# Mutating a nanobody against a PqqD family protein

The starting design was a nanobody (VHH) that sat against its target, a PqqD family protein from Clostridiaceae, mainly through its long CDR3 loop. Every structure and binding outcome here is a prediction from modelling, and none was measured.

Target: MFNNSKKQENFLLYIPVKNHKTFEEKNNRVYLIFHHDKLAERIARKLFKKPAITDIELDELGSEVWRLIDGNKNILQIIEKMKEKFGQKCEPINERLILFIRYLNKRNWINFKKSI

Starting design: EVQLVESGGGLVQPGGSLRLSCAASGFTISYYWMSWVRQAPGKGLEWIGRIESDGSLNYNPSLKSLVTISRDNSKNTLYLQMNSLRAEDTATYYCAREVLYVGFDDLEPKRIFGYWGQGTTVTVSS

The two are predicted to dock like this:
Amino acid sequence: MFNNSKKQENFLLYIPVKNHKTFEEKNNRVYLIFHHDKLAERIARKLFKKPAITDIELDELGSEVWRLIDGNKNILQIIEKMKEKFGQKCEPINERLILFIRYLNKRNWINFKKSI
Amino acid sequence: EVQLVESGGGLVQPGGSLRLSCAASGFTISYYWMSWVRQAPGKGLEWIGRIESDGSLNYNPSLKSLVTISRDNSKNTLYLQMNSLRAEDTATYYCAREVLYVGFDDLEPKRIFGYWGQGTTVTVSS
């Protein structure tokens, strides 16, 4: 019980930093853009029927989180900005955001640096 | 800017044929999966079919005998050939570029129609 709270509190002090730099905005949404041009990727495209360029659209909340990831705000500060912008719509924001940030990190779309 | 412009719609008699075009700009259509979808008045969207980046074709089984999708890469244009048209084929027809989608709470990537044209209307009437 307390172990989970302490682990979650420590993670909230992490500062996410964009690792994937190719993205654009359209219709108030963020699109992450991936080029699959390396030799291994070209072979995988033929074997697994993938497109040469992959666009990934983030939803409204995910797009705002991506915008807030600036290498300066820790996760707690991002939570406060999300509450300010979306209010009840984003609740329960702590759990939802932690899962989303962990997903972004698992995909190597973001990394972290330590908070002060 | 990604743009898709459908054309070739109009009034056609039952049993007739029609070829719709979709001119793409701002991207190369052969790098993506492209679909045709339609929406009959007062109905939901119905997927017609897809051409994959390698040219492979997938069709809605209920429409497969009536439609053919093709692509001219030199014109960056997608086509939908429709034959033996019926009154129930009256709809607005759209071309779409497929994208992946990740939701804040729905983390498994899924394919959606991320970019759409304005549509072209086909009316099948005697």
């Amino acid at each position: 019980m307390f172990n989970n709270s302490k682990k979650q509190e420590n993670f909230l002090l992490y500062i996410p930093v964009k690792n994937h730099k190719t993205f654009e905005e359209k219709n108030n949404r963020v699109y992450l853009i991936f080029h699959h041009d390396k030799l291994a990727e070209r072979i995988a495209r033929k074997l697994f029927k993938k497109p040469a360029i992959t666009d990934i659209e983030l939803d409204e909340l995910g797009s705002e989180v991506w915008r807030l990831i600036d290498g300066n705000k820790n996760i707690l500060q991002i939570i406060e900005k999300m509450k300010e912008k979306f209010g009840q719509k984003c609740e329960p924001i702590n759990e939802r955001l932690i899962l989303f940030i962990r997903y972004l990190n698992k995909r190597n779309w973001i990394n972290f640096k330590k908070s002060i | 800017e990604v743009q898709l412009v459908e054309s070739g719609g109009g009034l056609v008699q039952p049993g007739g044929s029609l070829r719709l075009s979709c001119a793409a700009s701002g991207f190369t259509i052969s790098y993506y999966w492209m679909s045709w979808v339609r929406q009959a008045p007062g109905k939901g969207l119905e997927w017609i079919g897809r051409i994959e980046s390698d040219g492979s074709l997938n069709y809605n089984p209920s429409l497969k005998s009536l439609v053919t999708i093709s692509r001219d890469n030199s014109k960056n244009t997608l086509y939908l050939q429709m034959n033996s048209l019926r009154a129930e084929d009256t709809a607005t027809y759209y071309c779409a570029r497929e994208v992946l989608y990740v939701g804040f709470d729905d983390l498994e990537p899924k394919r959606i129609f991320g970019y759409w044209g304005q549509g072209t209307t086909v009316t099948v009437s005697s």

Numbering is sequential along each chain and follows no antibody scheme. In CDR3, binder L100 and V102 paired backbone to backbone with target D55, E57 and D59, while binder F104 nestled among helical target residues L61, V65, I93, R96, L97 and F100. Binder R97 and D105 formed salt bridges with target D55 and R96, respectively. CDR1 lay around target A52 and I53.

Each mutant was made from, and compared with, the best design so far, called the current lead.

## Y to E at position 115

Binder Y115 rested against target K26 and Y31. The glutamate mutant was predicted to bind about as well as the starting design and was not kept. E115 retained only the K26 contact, suggesting that touching target Y31 from here added little.

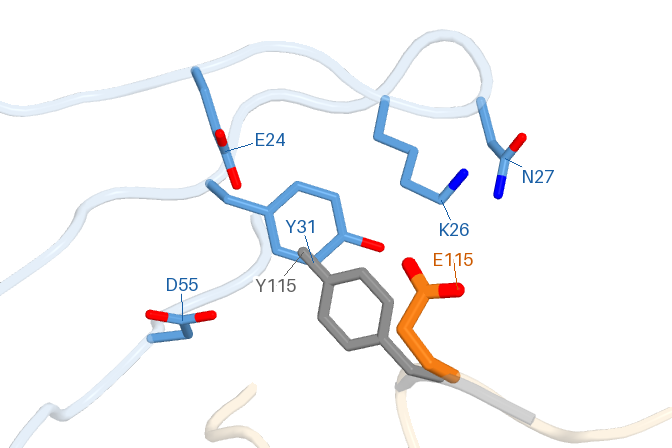
Y to E at position 115, with the old side chain gray, the new one orange, and target residues including K26 and Y31 blue. Here and below, any dashes link polar atoms that lie close in one sampled model; the text follows the consensus of the predictions, so the two can differ.

## D to F at position 105

Binder D105 formed a salt bridge with target R96. The predicted effect of phenylalanine on binding was favorable, and this mutant became the current lead.

F105 lay against target L61, C90, E91 and R96. Binder F104 gained a backbone hydrogen bond to target R96, while binder L107 lost one to target Y103. Covering this patch with a ring was probably worth more than the charge pair.

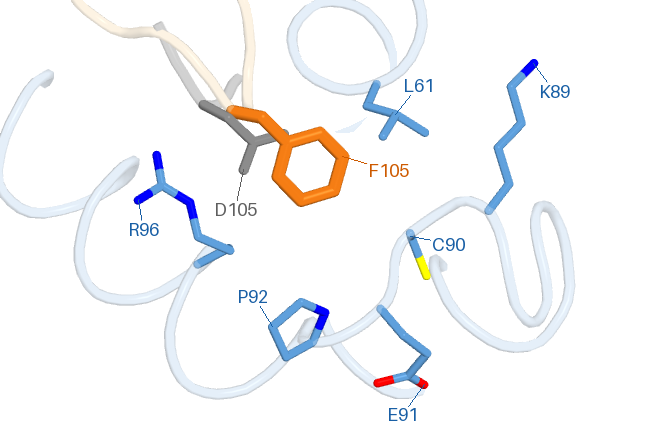
D to F at position 105, near target L61, C90, E91 and R96.

## Y to H at position 32 and F to N at position 104

Binder Y32 touched target I53, and binder F104 filled the largely hydrophobic pocket among the helices. For predicted binding, the pair was very harmful and was discarded. The mutant could not be placed reliably on the target. A small polar side chain in that pocket was a plausible cause, though neither mutation was tested alone.

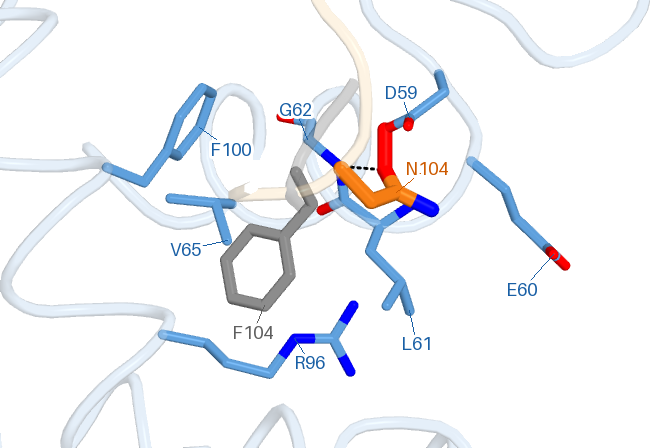
F to N at position 104, with target L61, V65, R96 and F100.

## D to E at position 106

Binder D106 only grazed target R96. The mutant was expected to bind much like the current lead, so D106 stayed. E106 was equally peripheral, which probably explains the tolerance, although binder L107 regained its hydrogen bond to target Y103.

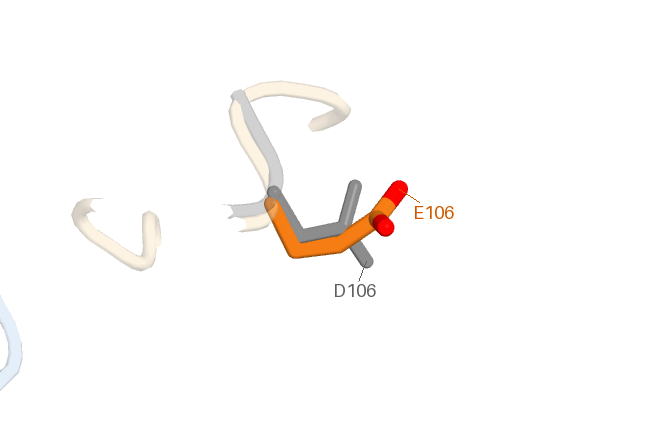
D to E at position 106, with no target residue close enough to draw.

## Y to L at position 31

Binder Y31 leaned on target I53 and shared a backbone hydrogen bond with it. The computed effect of leucine was neutral, and it was not adopted. L31 merely brushed target H35 and H36. Binder Y32 traded target I53 for D55, and binder E98 gained a backbone hydrogen bond to target T54, perhaps offsetting the loss.

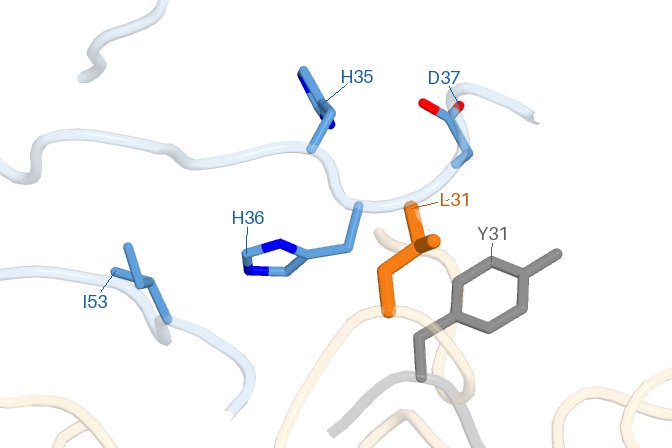
Y to L at position 31, near target H35, H36 and I53.

## Y to R at position 32, I to N at position 112 and Y to Q at position 115

Binder Y32 contacted target I53, binder I112 skimmed target E57, and binder Y115 met target K26 and Y31. For modelled binding, the combination was beneficial, and all three mutations were carried forward.

The pose shifted. R32 formed a salt bridge with target D55, N112 hydrogen-bonded to target E57, and Q115 scarcely reached target K26. Binder W33 also gained contacts with target A52 and T54, and binder D54 paired with target R45. Better partners for the acidic target strand may have helped, but no single mutation could take the credit.

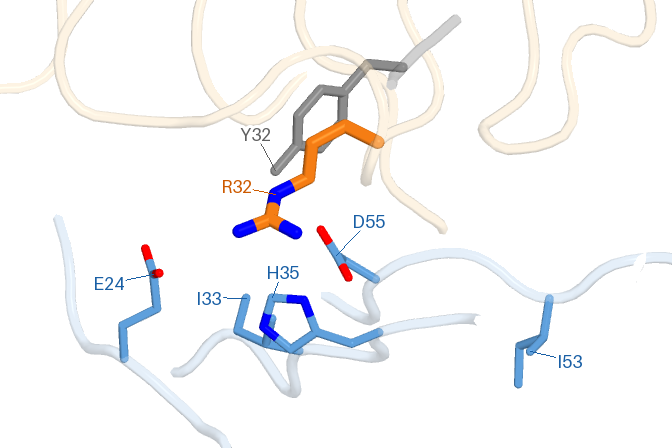
Y to R at position 32, near target H35, I53 and D55.

## V to I at position 99

Binder V99 sat against target D55. The isoleucine mutant was predicted to roughly match the current lead and was set aside. I99 additionally reached target Y31, and binder E98 gained a backbone hydrogen bond to target T54. The contacts did not explain why these additions brought no advantage.

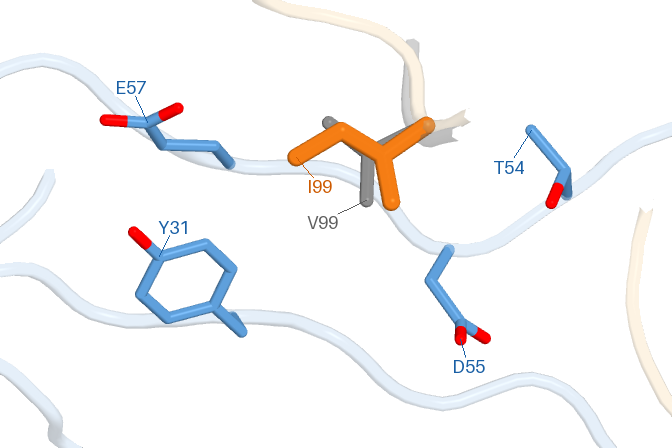
V to I at position 99, near target Y31, T54 and D55.

## E to R at position 52 and F to Y at position 104

Binder E52 had marginal contact with target A52, while binder F104 occupied the pocket. The pair's predicted effect was detrimental, and neither was kept.

R52 found no lasting partner, and the salt bridge from binder D54 to target R45 disappeared. Y104 hydrogen-bonded to the backbone of target C90 but lost contact with target I93. Either burying a hydroxyl or reversing the charge in CDR2 could have been costly.

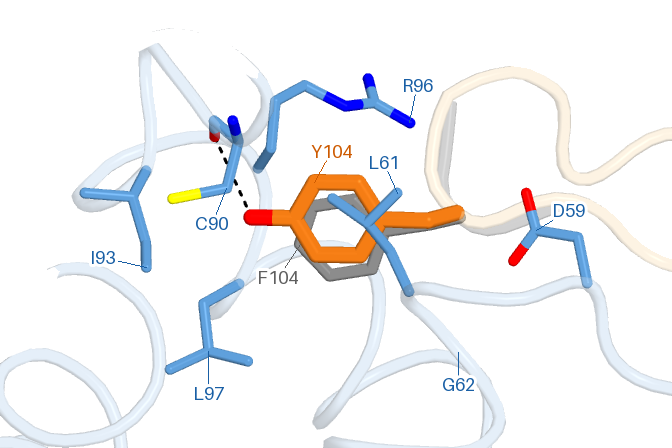
F to Y at position 104, among target L61, C90, I93 and R96.

## Y to L at position 31, alongside R32

By now binder Y31 only brushed target F34 and H35. For computed binding, leucine was inconsequential, and tyrosine remained. L31 lightly touched the same residues and target D37, consistent with a side chain that contributed little.

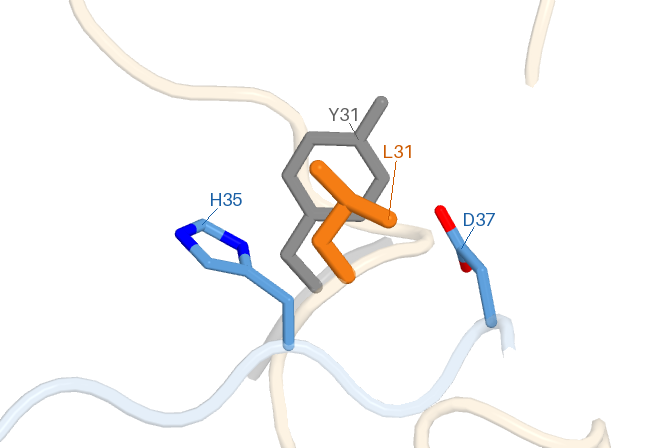
Y to L at position 31, near target H35 and D37.

## N to G at position 112

Binder N112 hydrogen-bonded to target E57. The glycine mutant was expected to bind less tightly than the current lead and was dropped.

G112 made no stable contact. Binder W33 lost target A52 and T54, and binder D54 lost its salt bridge. New interactions of binder E1 and V2 with target K26, and of binder Y31 with target A52, apparently did not compensate. The asparagine may have helped hold the whole pose.

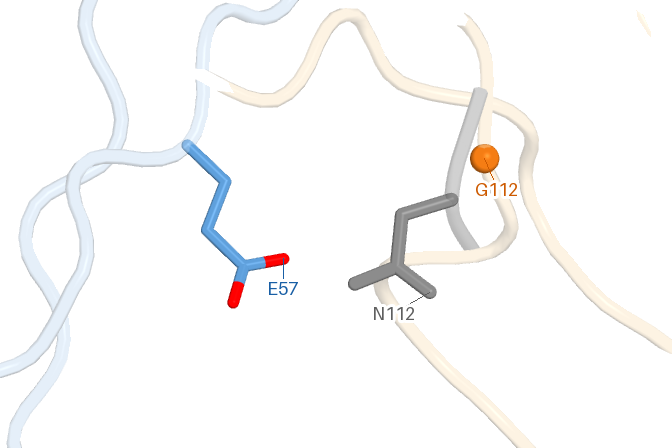
N to G at position 112, beside target E57.

## R to E at position 32

Binder R32 paired with target D55. The modelled effect of reversing its charge was strongly detrimental, so arginine stayed. E32 put a negative charge beside that aspartate, making repulsion the likely cause. Binder W33 also lost target A52, and binder D54 lost target R45.

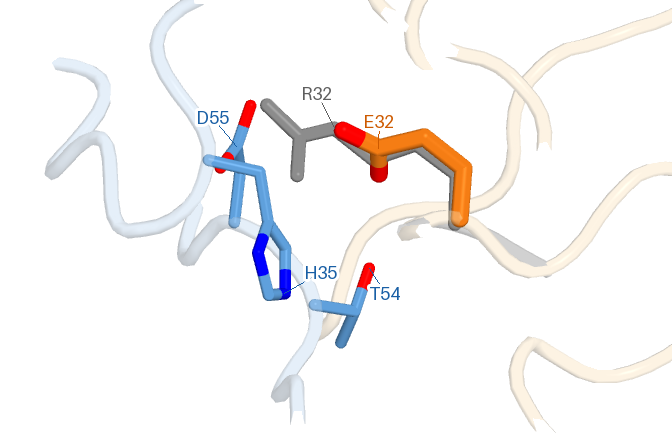
R to E at position 32, with the old binder laid onto the new pose near target H35, T54 and D55.

## S to Y at position 53, V to R at position 102 and F to R at position 104

Binder S53 grazed target H36, binder V102 contacted target I56, L58 and Y103, and binder F104 filled the pocket. For predicted binding, the trio was severely harmful and was rejected. No trustworthy pose emerged. Two arginines in nonpolar sites, one beside target R96, were plausible culprits, though the effects could not be separated.

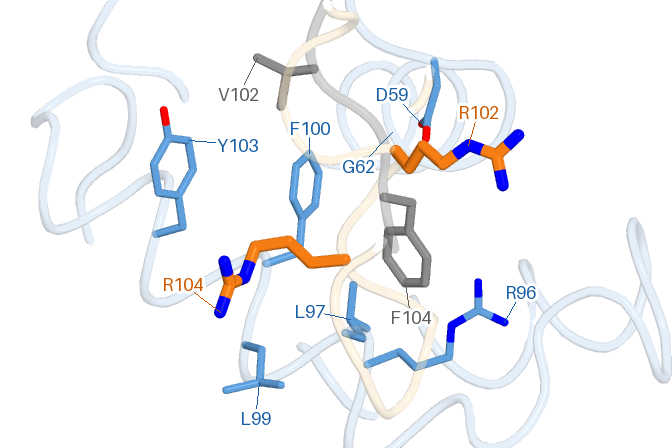
V to R at position 102 and F to R at position 104, with target R96, F100 and Y103.

## G to W at position 114

Binder G114 had no consistent contact with the target. The tryptophan mutant was predicted to bind more tightly and became the current lead.

W114 spread across target E24, K26, Y31 and I33, probably helping by covering surface that glycine could not reach. Binder Y31 also gained contact with target H36, and binder R32 hydrogen-bonded to the backbone of target F34.

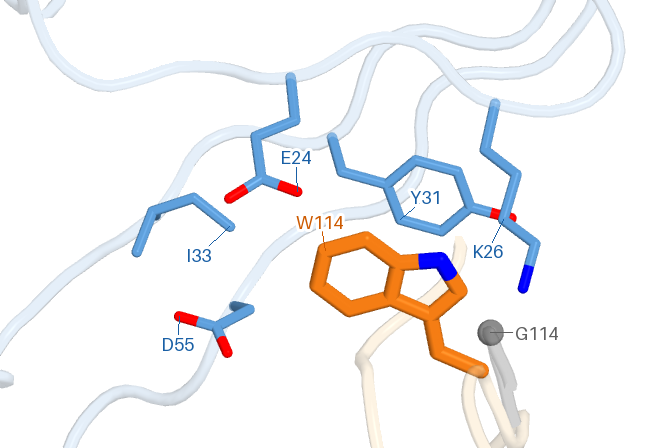
G to W at position 114, against target E24, K26, Y31 and I33.

## W to M at position 114 and Q to Y at position 115

Binder W114 covered that patch, while binder Q115 had no regular partner. The pair's computed effect was favorable, and both were kept.

M114 touched target K26 and Y31 and made a backbone hydrogen bond to that lysine. Y115 also rested on target K26, and binder V99 reached target Y31. The two may have fitted better around the lysine, though their separate contributions were unknown.

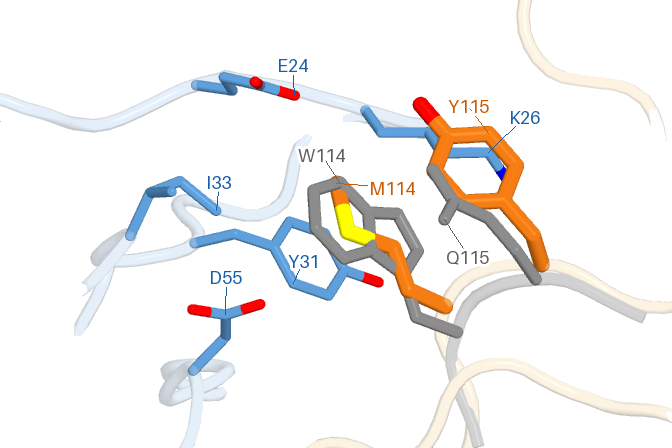
W to M at position 114 and Q to Y at position 115, near target K26 and Y31.

## F to G at position 104

Binder F104 contacted target L61, G62, V65, I93, R96, L97 and F100. For predicted binding, glycine was very harmful, and phenylalanine stayed. G104 kept only the backbone hydrogen bond to target D59. Binder R32 and F105 also lost contacts with target H35 and E91, respectively. This mutant isolated position 104, and the emptied pocket was the likely reason for the drop.

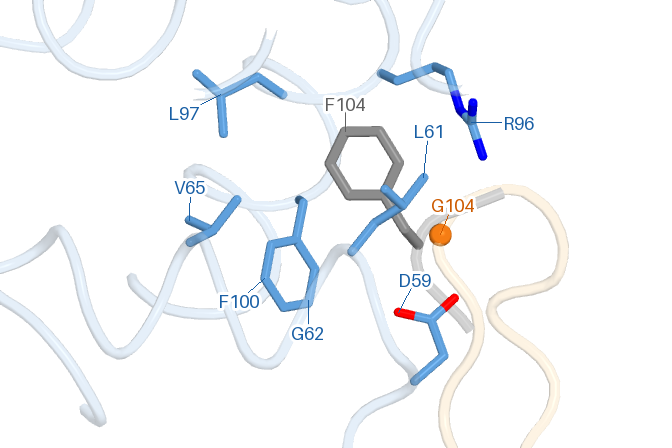
F to G at position 104, among target L61, V65, L97 and F100.

## The final design

The best design carried Y to R at position 32, D to F at position 105, I to N at position 112 and G to M at position 114, with position 115 back to tyrosine. It was predicted to bind far better than the start, with a confidently modelled interface.

Final design: EVQLVESGGGLVQPGGSLRLSCAASGFTISYRWMSWVRQAPGKGLEWIGRIESDGSLNYNPSLKSLVTISRDNSKNTLYLQMNSLRAEDTATYYCAREVLYVGFFDLEPKRNFMYWGQGTTVTVSS

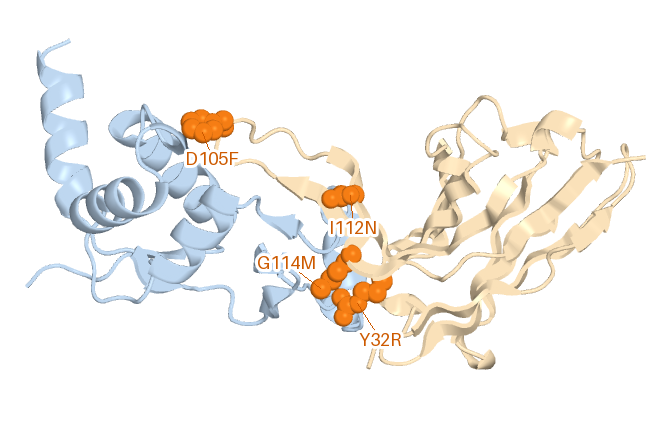
The final complex, with the target pale blue, the binder pale orange, and side chains that differ from the start as orange spheres.

## What this target wants from a binder

The predictions favored a CDR3 whose L100 and V102 pair with the target backbone from D55 to D59, with F104 filling the helical pocket and another phenylalanine beside it at 105. They favored positive or hydrogen-bonding partners for the target's acids: binder R32 and R97 for D55, and binder N112 for E57. A large hydrophobic side chain at binder position 114 suited target K26 and Y31, with M114 plus Y115 the best combination tried.

Binder positions 31, 99 and 106 tolerated the substitutions tested. The predictions disfavored a negative charge at 32 and glycine at 104 or 112. Every mutant that replaced F104 was predicted to bind worse, although asparagine, tyrosine and arginine were tried there only alongside other mutations.